Design review: a minibinder against a VRR-NUC domain-containing protein

Target, the VRR-NUC domain-containing protein from Candidatus Marsarchaeota: MSNYTKGRAREYRVKKKLEEEGALWVVRSYGSHGLFDLTAVFPDGTRLIQVKKDYMSPKERRKLEAFARRLRAKNISVEVWFTSPRLRVERFRGSP

Starting binder, 63 residues: DRLEDLFIALTYLIDDVTVNGLPPKTAENALAKYRKESETKSEKKMVDEASKLIRKIYKKLNQ

Structure prediction before any mutation:
Amino acid sequence: MSNYTKGRAREYRVKKKLEEEGALWVVRSYGSHGLFDLTAVFPDGTRLIQVKKDYMSPKERRKLEAFARRLRAKNISVEVWFTSPRLRVERFRGSP
Amino acid sequence: DRLEDLFIALTYLIDDVTVNGLPPKTAENALAKYRKESETKSEKKMVDEASKLIRKIYKKLNQ
């Protein structure tokens, strides 16, 4: 099974979980420039999501942290979802 | 930089539509402005993708 197909399966798992948590829509991020895999729209906010198997490189982590600091928080979160060995979420947020 | 700034602006717009009840006309005007100001194909594509999502949001919110 290709890495592309496995990646799509992981995104689908995360999408289903977000829908169970009350997301109105979960879509592949609009105009993705590689930063986020999914955008999840909730009644009370928007979550920008990167999906990983079990690892995120230090360089990638720093990029997400820097992006999150640029956000003026207004119910927007930056999240990394790890799917292995079980679903686990790390949240990065810009300061209000 | 420029593309990231646009992404942030569009994300705020989506949030305003959903959380703050931004009127459809106001959202349409903002999207048109962002598209007009876009210089690259990537920027215009990003605006178009955000527009699709915003239309879906309005459809569901009006049900």

The site spanned the target's strands, an adjoining helix and nearby loops. The strands offered a mostly hydrophobic surface, including L24, W25, V27, V41, L48 and I76, along with polar T46. The helix supplied F67 and R70, and the loops Y30, F36, P43 and R72.

The starting binder met this site with helices 1 and 3. On helix 1, E4 and D5 formed salt bridges with target R70, F7 sat among hydrophobic side chains, and I8, T11, Y12, D15 and T18 continued along the binding face. On helix 3, M46, E49, A50 and L53 gathered around target Y30. All structures and outcomes here were computed, and none was measured experimentally.

1. In terms of predicted binding, A50S in helix 3 was neither a gain nor a loss relative to the starting design, which remained the running best. Alanine had rested against target Y30, whereas the more polar serine made no lasting contact. Binder F7 and T11 also lost their contacts with Y30, but binder K45 reached that ring and K56 gained a backbone hydrogen bond to target W25. These shifts may have offset one another.

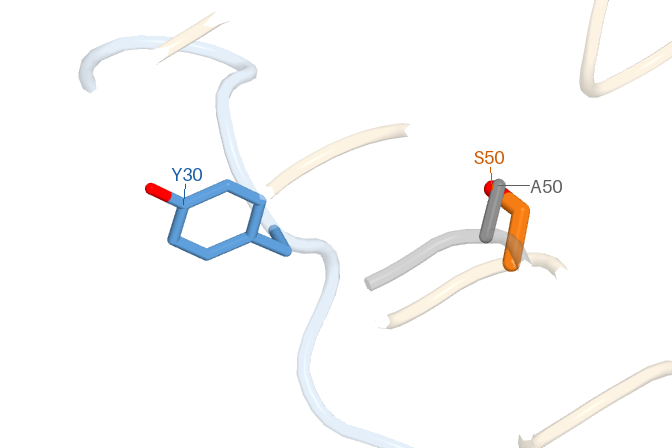
A50S beside target Y30, with the old side chain in gray, the new one in orange and the target in blue. These views use one predicted model apiece and draw its polar contacts as dashes; the description keeps to bonds found in a majority of the models.

2. With D15F in helix 1, predicted affinity held, and the change was not kept. Aspartate had hydrogen-bonded to target T46 and touched I76; phenylalanine lay against target D44 and G45 instead. Its ring could not make the hydrogen bond, but the new packing may have compensated.

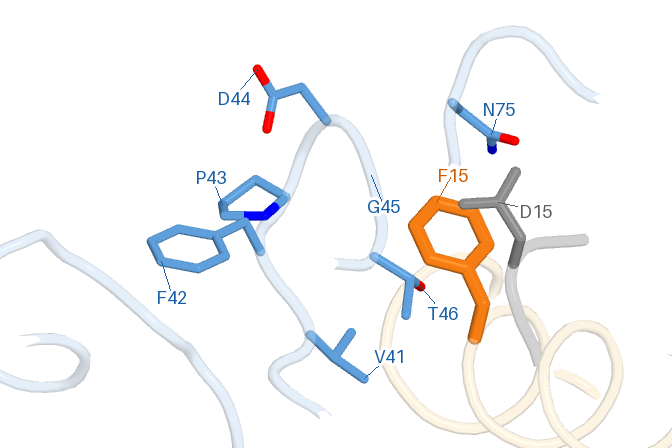
D15F with target residues including D44, G45 and T46.

3. After D5E, D15T and D16P, all in helix 1, modelled binding was far worse than that of the running best. Binder D5 had paired with target R70 and D15 with target T46, while D16 had no regular partner. The new design could not be placed reliably on the target. Proline lacks the backbone NH used in helical hydrogen bonds and may have distorted the helix here, but no change was tested separately.

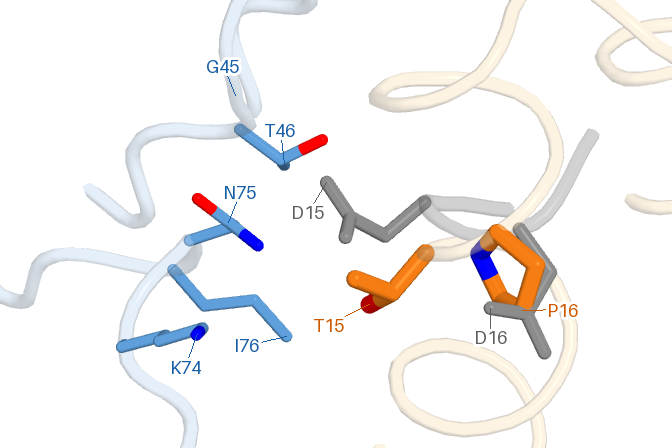
D15T and D16P near target G45, T46, N75 and I76.

4. With D15N in place, the binder was predicted to bind the target far better, and this design became the running best. Asparagine retained aspartate's hydrogen bond to target T46 and its contact with I76, and added a hydrogen bond to the T46 backbone. An amide can donate hydrogen bonds as well as accept them, which probably suited this strand better than a charged carboxylate of similar size. Elsewhere, binder K56 gained a backbone hydrogen bond to target W25, while binder T18 lost touch with target V41.

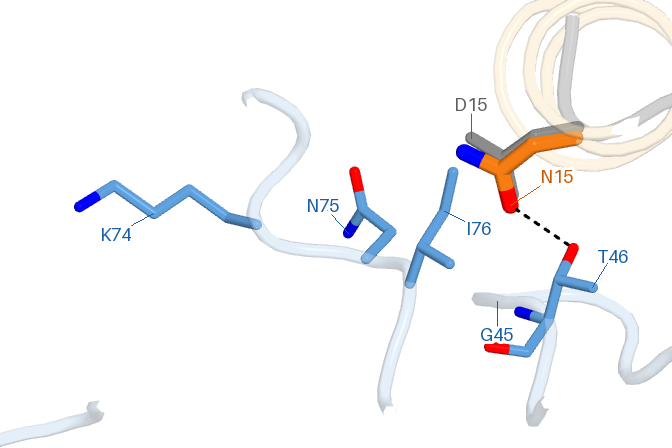
D15N near target G45, T46, N75 and I76.

5. In terms of computed binding, Y12E in helix 1 was an improvement over the running best, and it was carried forward with D15N. Tyrosine had hydrogen-bonded to the backbone of target R72. Glutamate bonded to the backbones of both R72 and A73 and stayed in contact with target I76. A carboxylate can accept hydrogen bonds from neighboring backbone NH groups, a likely reason it fitted this loop. Binder N15 also gained a hydrogen bond to target N75, and binder T18 returned to target V41.

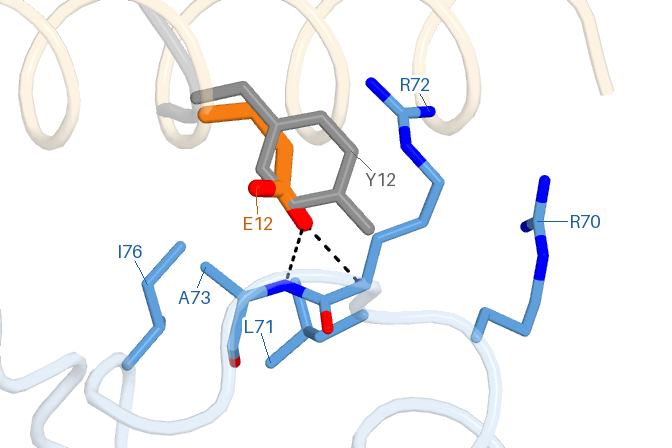
Y12E with target L71, R72, A73 and I76.

6. Following K41D in helix 3, expected affinity stayed about the same, and the running best kept its lysine. Neither side chain made a persistent contact with the target, which probably explains why reversing the charge mattered so little.

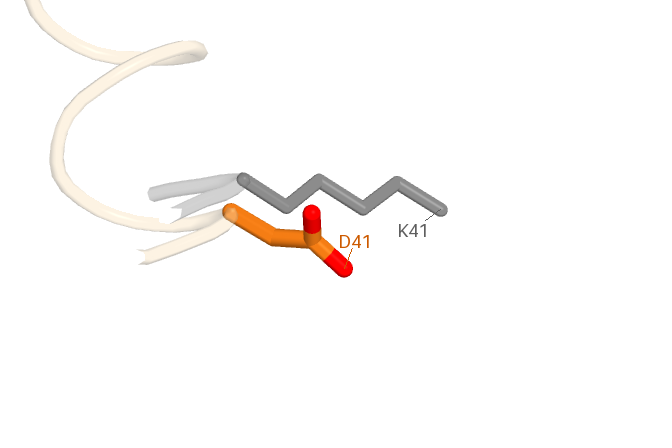
K41D, with no target residue near enough to be drawn.

7. Predicted binding after E12G in helix 1, together with K45E and E49D in helix 3, was far worse than that of the running best. Glycine lost the hydrogen bonds to target R72 and A73 and only grazed I76, and binder N15 lost its bond to target N75. Binder position 45 had no steady contact before or after, and D49 touched target Y30 as E49 had. The lost bonds and glycine's low helix propensity made E12G the likeliest cause, though it was not isolated.

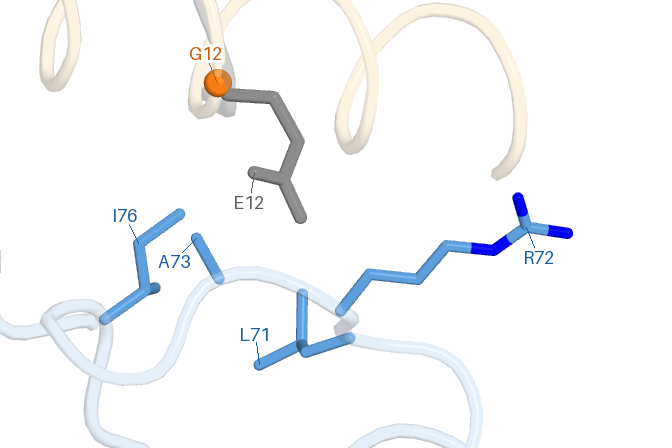
E12G with target L71, R72, A73 and I76.

8. With T18P in helix 1, the binder was expected to bind far worse, and the design was set aside. Threonine had lain against target V41 and P43. The proline design gave no dependable bound arrangement, so there were no new contacts to explain the loss. Proline's restricted backbone may have been hard to accommodate in this particular sequence.

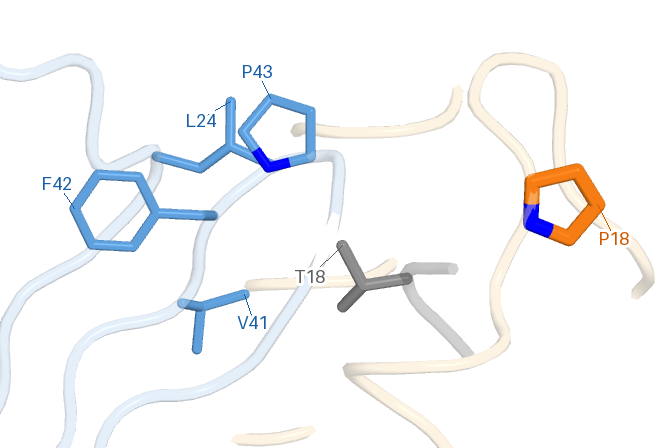
T18P laid onto the earlier design's pose, near target L24, V41, F42 and P43.

9. For modelled binding, F7L in helix 1 was a step backward from the running best. Phenylalanine had nestled among target S32, F36, L48 and F67. Leucine kept F36 and F67 and touched target Y30, but no longer reached S32 or L48. Binder N15 also lost its bond to the target T46 backbone, and binder K56 its bond to target W25. The smaller side chain probably filled this aromatic pocket less well, and F7 stayed.

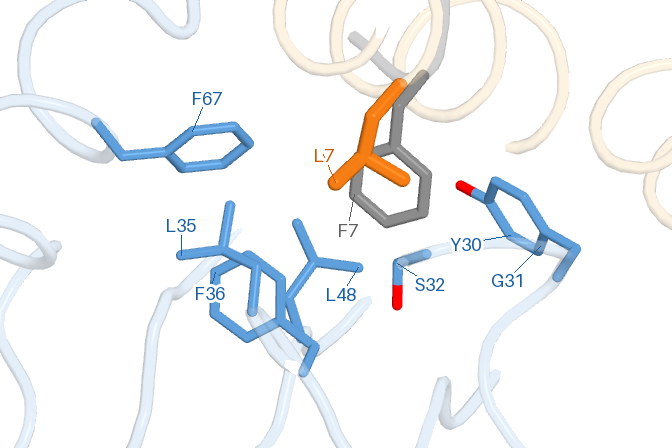
F7L among target residues including Y30, F36, L48 and F67.

10. As a result of A9D and T18P in helix 1 and E49D in helix 3, predicted affinity increased, and all three entered the running best. Where alanine had made no steady contact, D9 formed a salt bridge with target R72. P18 kept threonine's contacts with target V41 and P43 and added L24, a nonpolar patch compatible with its ring. The shorter D49 only brushed target S29, Y30 and G31, and binder I14 gained contact with target V41. The salt bridge was a plausible contributor, but the credit could not be divided. Since T18P alone had fared badly in design 8, its effect appeared to depend on the accompanying changes.

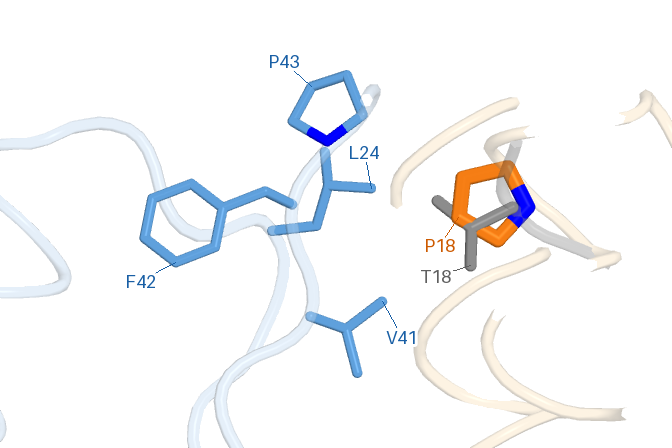
T18P near target L24, V41, F42 and P43.

11. After E12M and P18W in helix 1 and L53Y in helix 3, computed binding fell far below that of the running best. No reliable placement emerged. Methionine could not reproduce E12's carboxylate bonds to target R72 and A73. The other changes put larger rings where P18 had met target L24, V41 and P43, and where L53 had met target W25, V27 and V41. Lost hydrogen bonds, crowding or both could have been responsible.

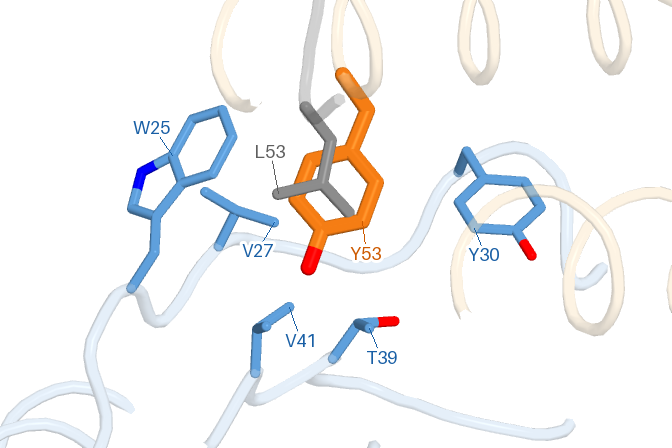
L53Y with target W25, V27, Y30, T39 and V41.

12. With F7L made in the current running best, the binder was predicted to bind far worse. Phenylalanine had contacted target Y30, H33, F36, L48 and F67, and with leucine the binder's position became uncertain. The loss was larger than in design 9, but both results suggested that this pocket favored the bulk and flat face of the ring.

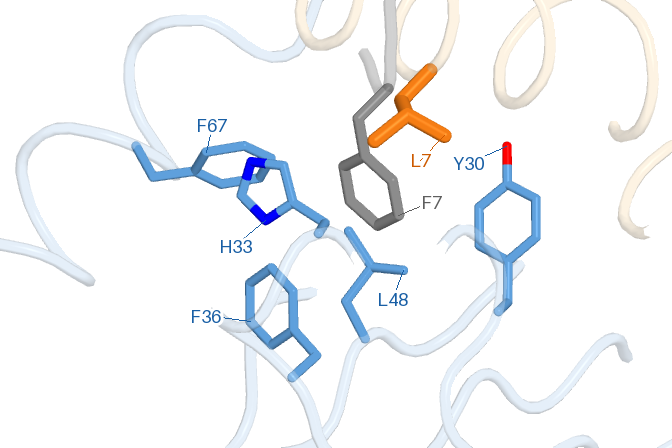
F7L laid onto the earlier design's pose, among target Y30, H33, F36, L48 and F67.

13. In terms of expected binding, D49T, A50M and L61I, all in helix 3, were a large step backward. T49 settled against target Y30, but M50 lost alanine's contact with that ring, and I61 lost leucine's faint contact with target L24. The binder shifted, giving up the D9 salt bridge and E12 hydrogen bond to target R72, as well as F7's contact with target Y30. Methionine may have been too large for alanine's place, although the changes were only tested together.

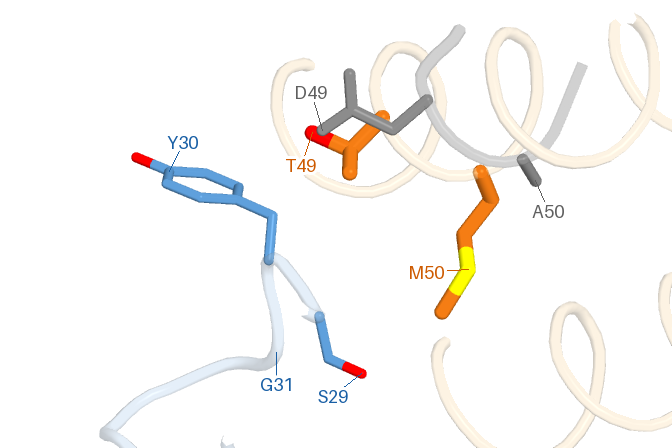
D49T and A50M beside target S29, Y30 and G31.

14. As a result of P18Y in helix 1, modelled affinity decreased sharply. Tyrosine touched the same target residues as proline, namely L24, V41 and P43. The losses lay nearby: binder I14 and L53 both left target V41, and binder V19 left target N75. The bulky ring may have held its neighbors away from the surface while preserving its own contacts, and the running best kept P18.

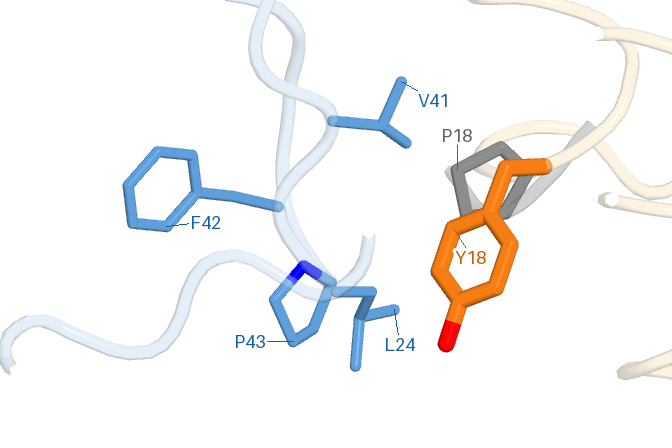
P18Y near target L24, V41, F42 and P43.

15. Predicted binding after L53K in helix 3 was far worse than that of the running best. Leucine had covered target W25, V27 and V41; lysine kept the first two but exchanged V41 for Y30. Binder I14 again lost target V41, and binder V19 lost target N75. Placing a charge on this hydrophobic patch and loosening the packing around V41 were both likely costs.

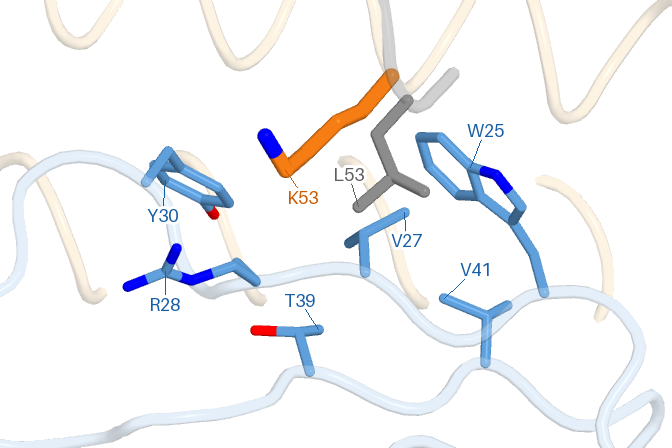
L53K with target residues including W25, V27, Y30 and V41.

16. With E12Y restoring the starting residue in helix 1, the binder was expected to bind far worse, so glutamate stayed. E12 had bonded to the backbone of target R72 and A73, whereas the tyrosine design had no trustworthy bound structure. The direction agreed with design 5. However, earlier designs had accommodated tyrosine, and the contacts did not explain why the penalty was now so large.

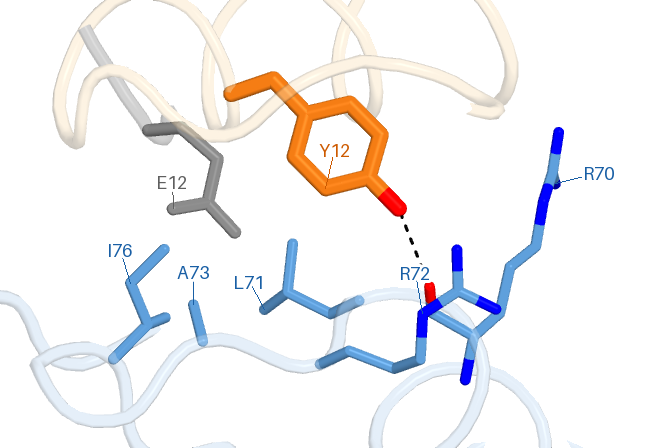
E12Y with target L71, R72, A73 and I76.

The best design overall was design 10: DRLEDLFIDLTELINDVPVNGLPPKTAENALAKYRKESETKSEKKMVDDASKLIRKIYKKLNQ

It carried A9D, Y12E, D15N, T18P and E49D. Its interface was modelled with confidence, and its predicted binding was far better than that of the starting binder.

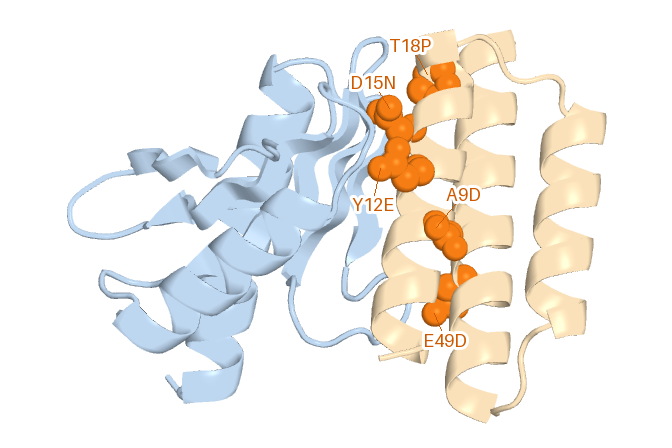
The whole final complex, with the target in pale blue, the binder in pale orange and the side chains that differ from the start as orange spheres.

For this target, the predictions favored a helix 1 that combined hydrophobic packing with hydrogen bonds to the target's backbone. The best-supported choices were phenylalanine at binder position 7 for the pocket around target F36, L48 and F67, glutamate at 12 for the backbone of target R72 and A73, and asparagine at 15 for target T46. On helix 3, they favored hydrophobic leucine at 53, over target W25, V27 and V41. Acidic residues at binder positions 4, 5 and 9 paired with target R70 and R72, though their separate contributions were untested. Proline at binder position 18 was favored only alongside A9D and E49D. Binder position 50 accepted small alanine or serine, and position 41 accepted either charge.

The predictions argued against shrinking binder F7 to leucine, replacing E12, putting a large aromatic at 18 or placing lysine at 53. Proline at 16 and methionine at 50 also warranted caution, although each appeared only in combination with other changes.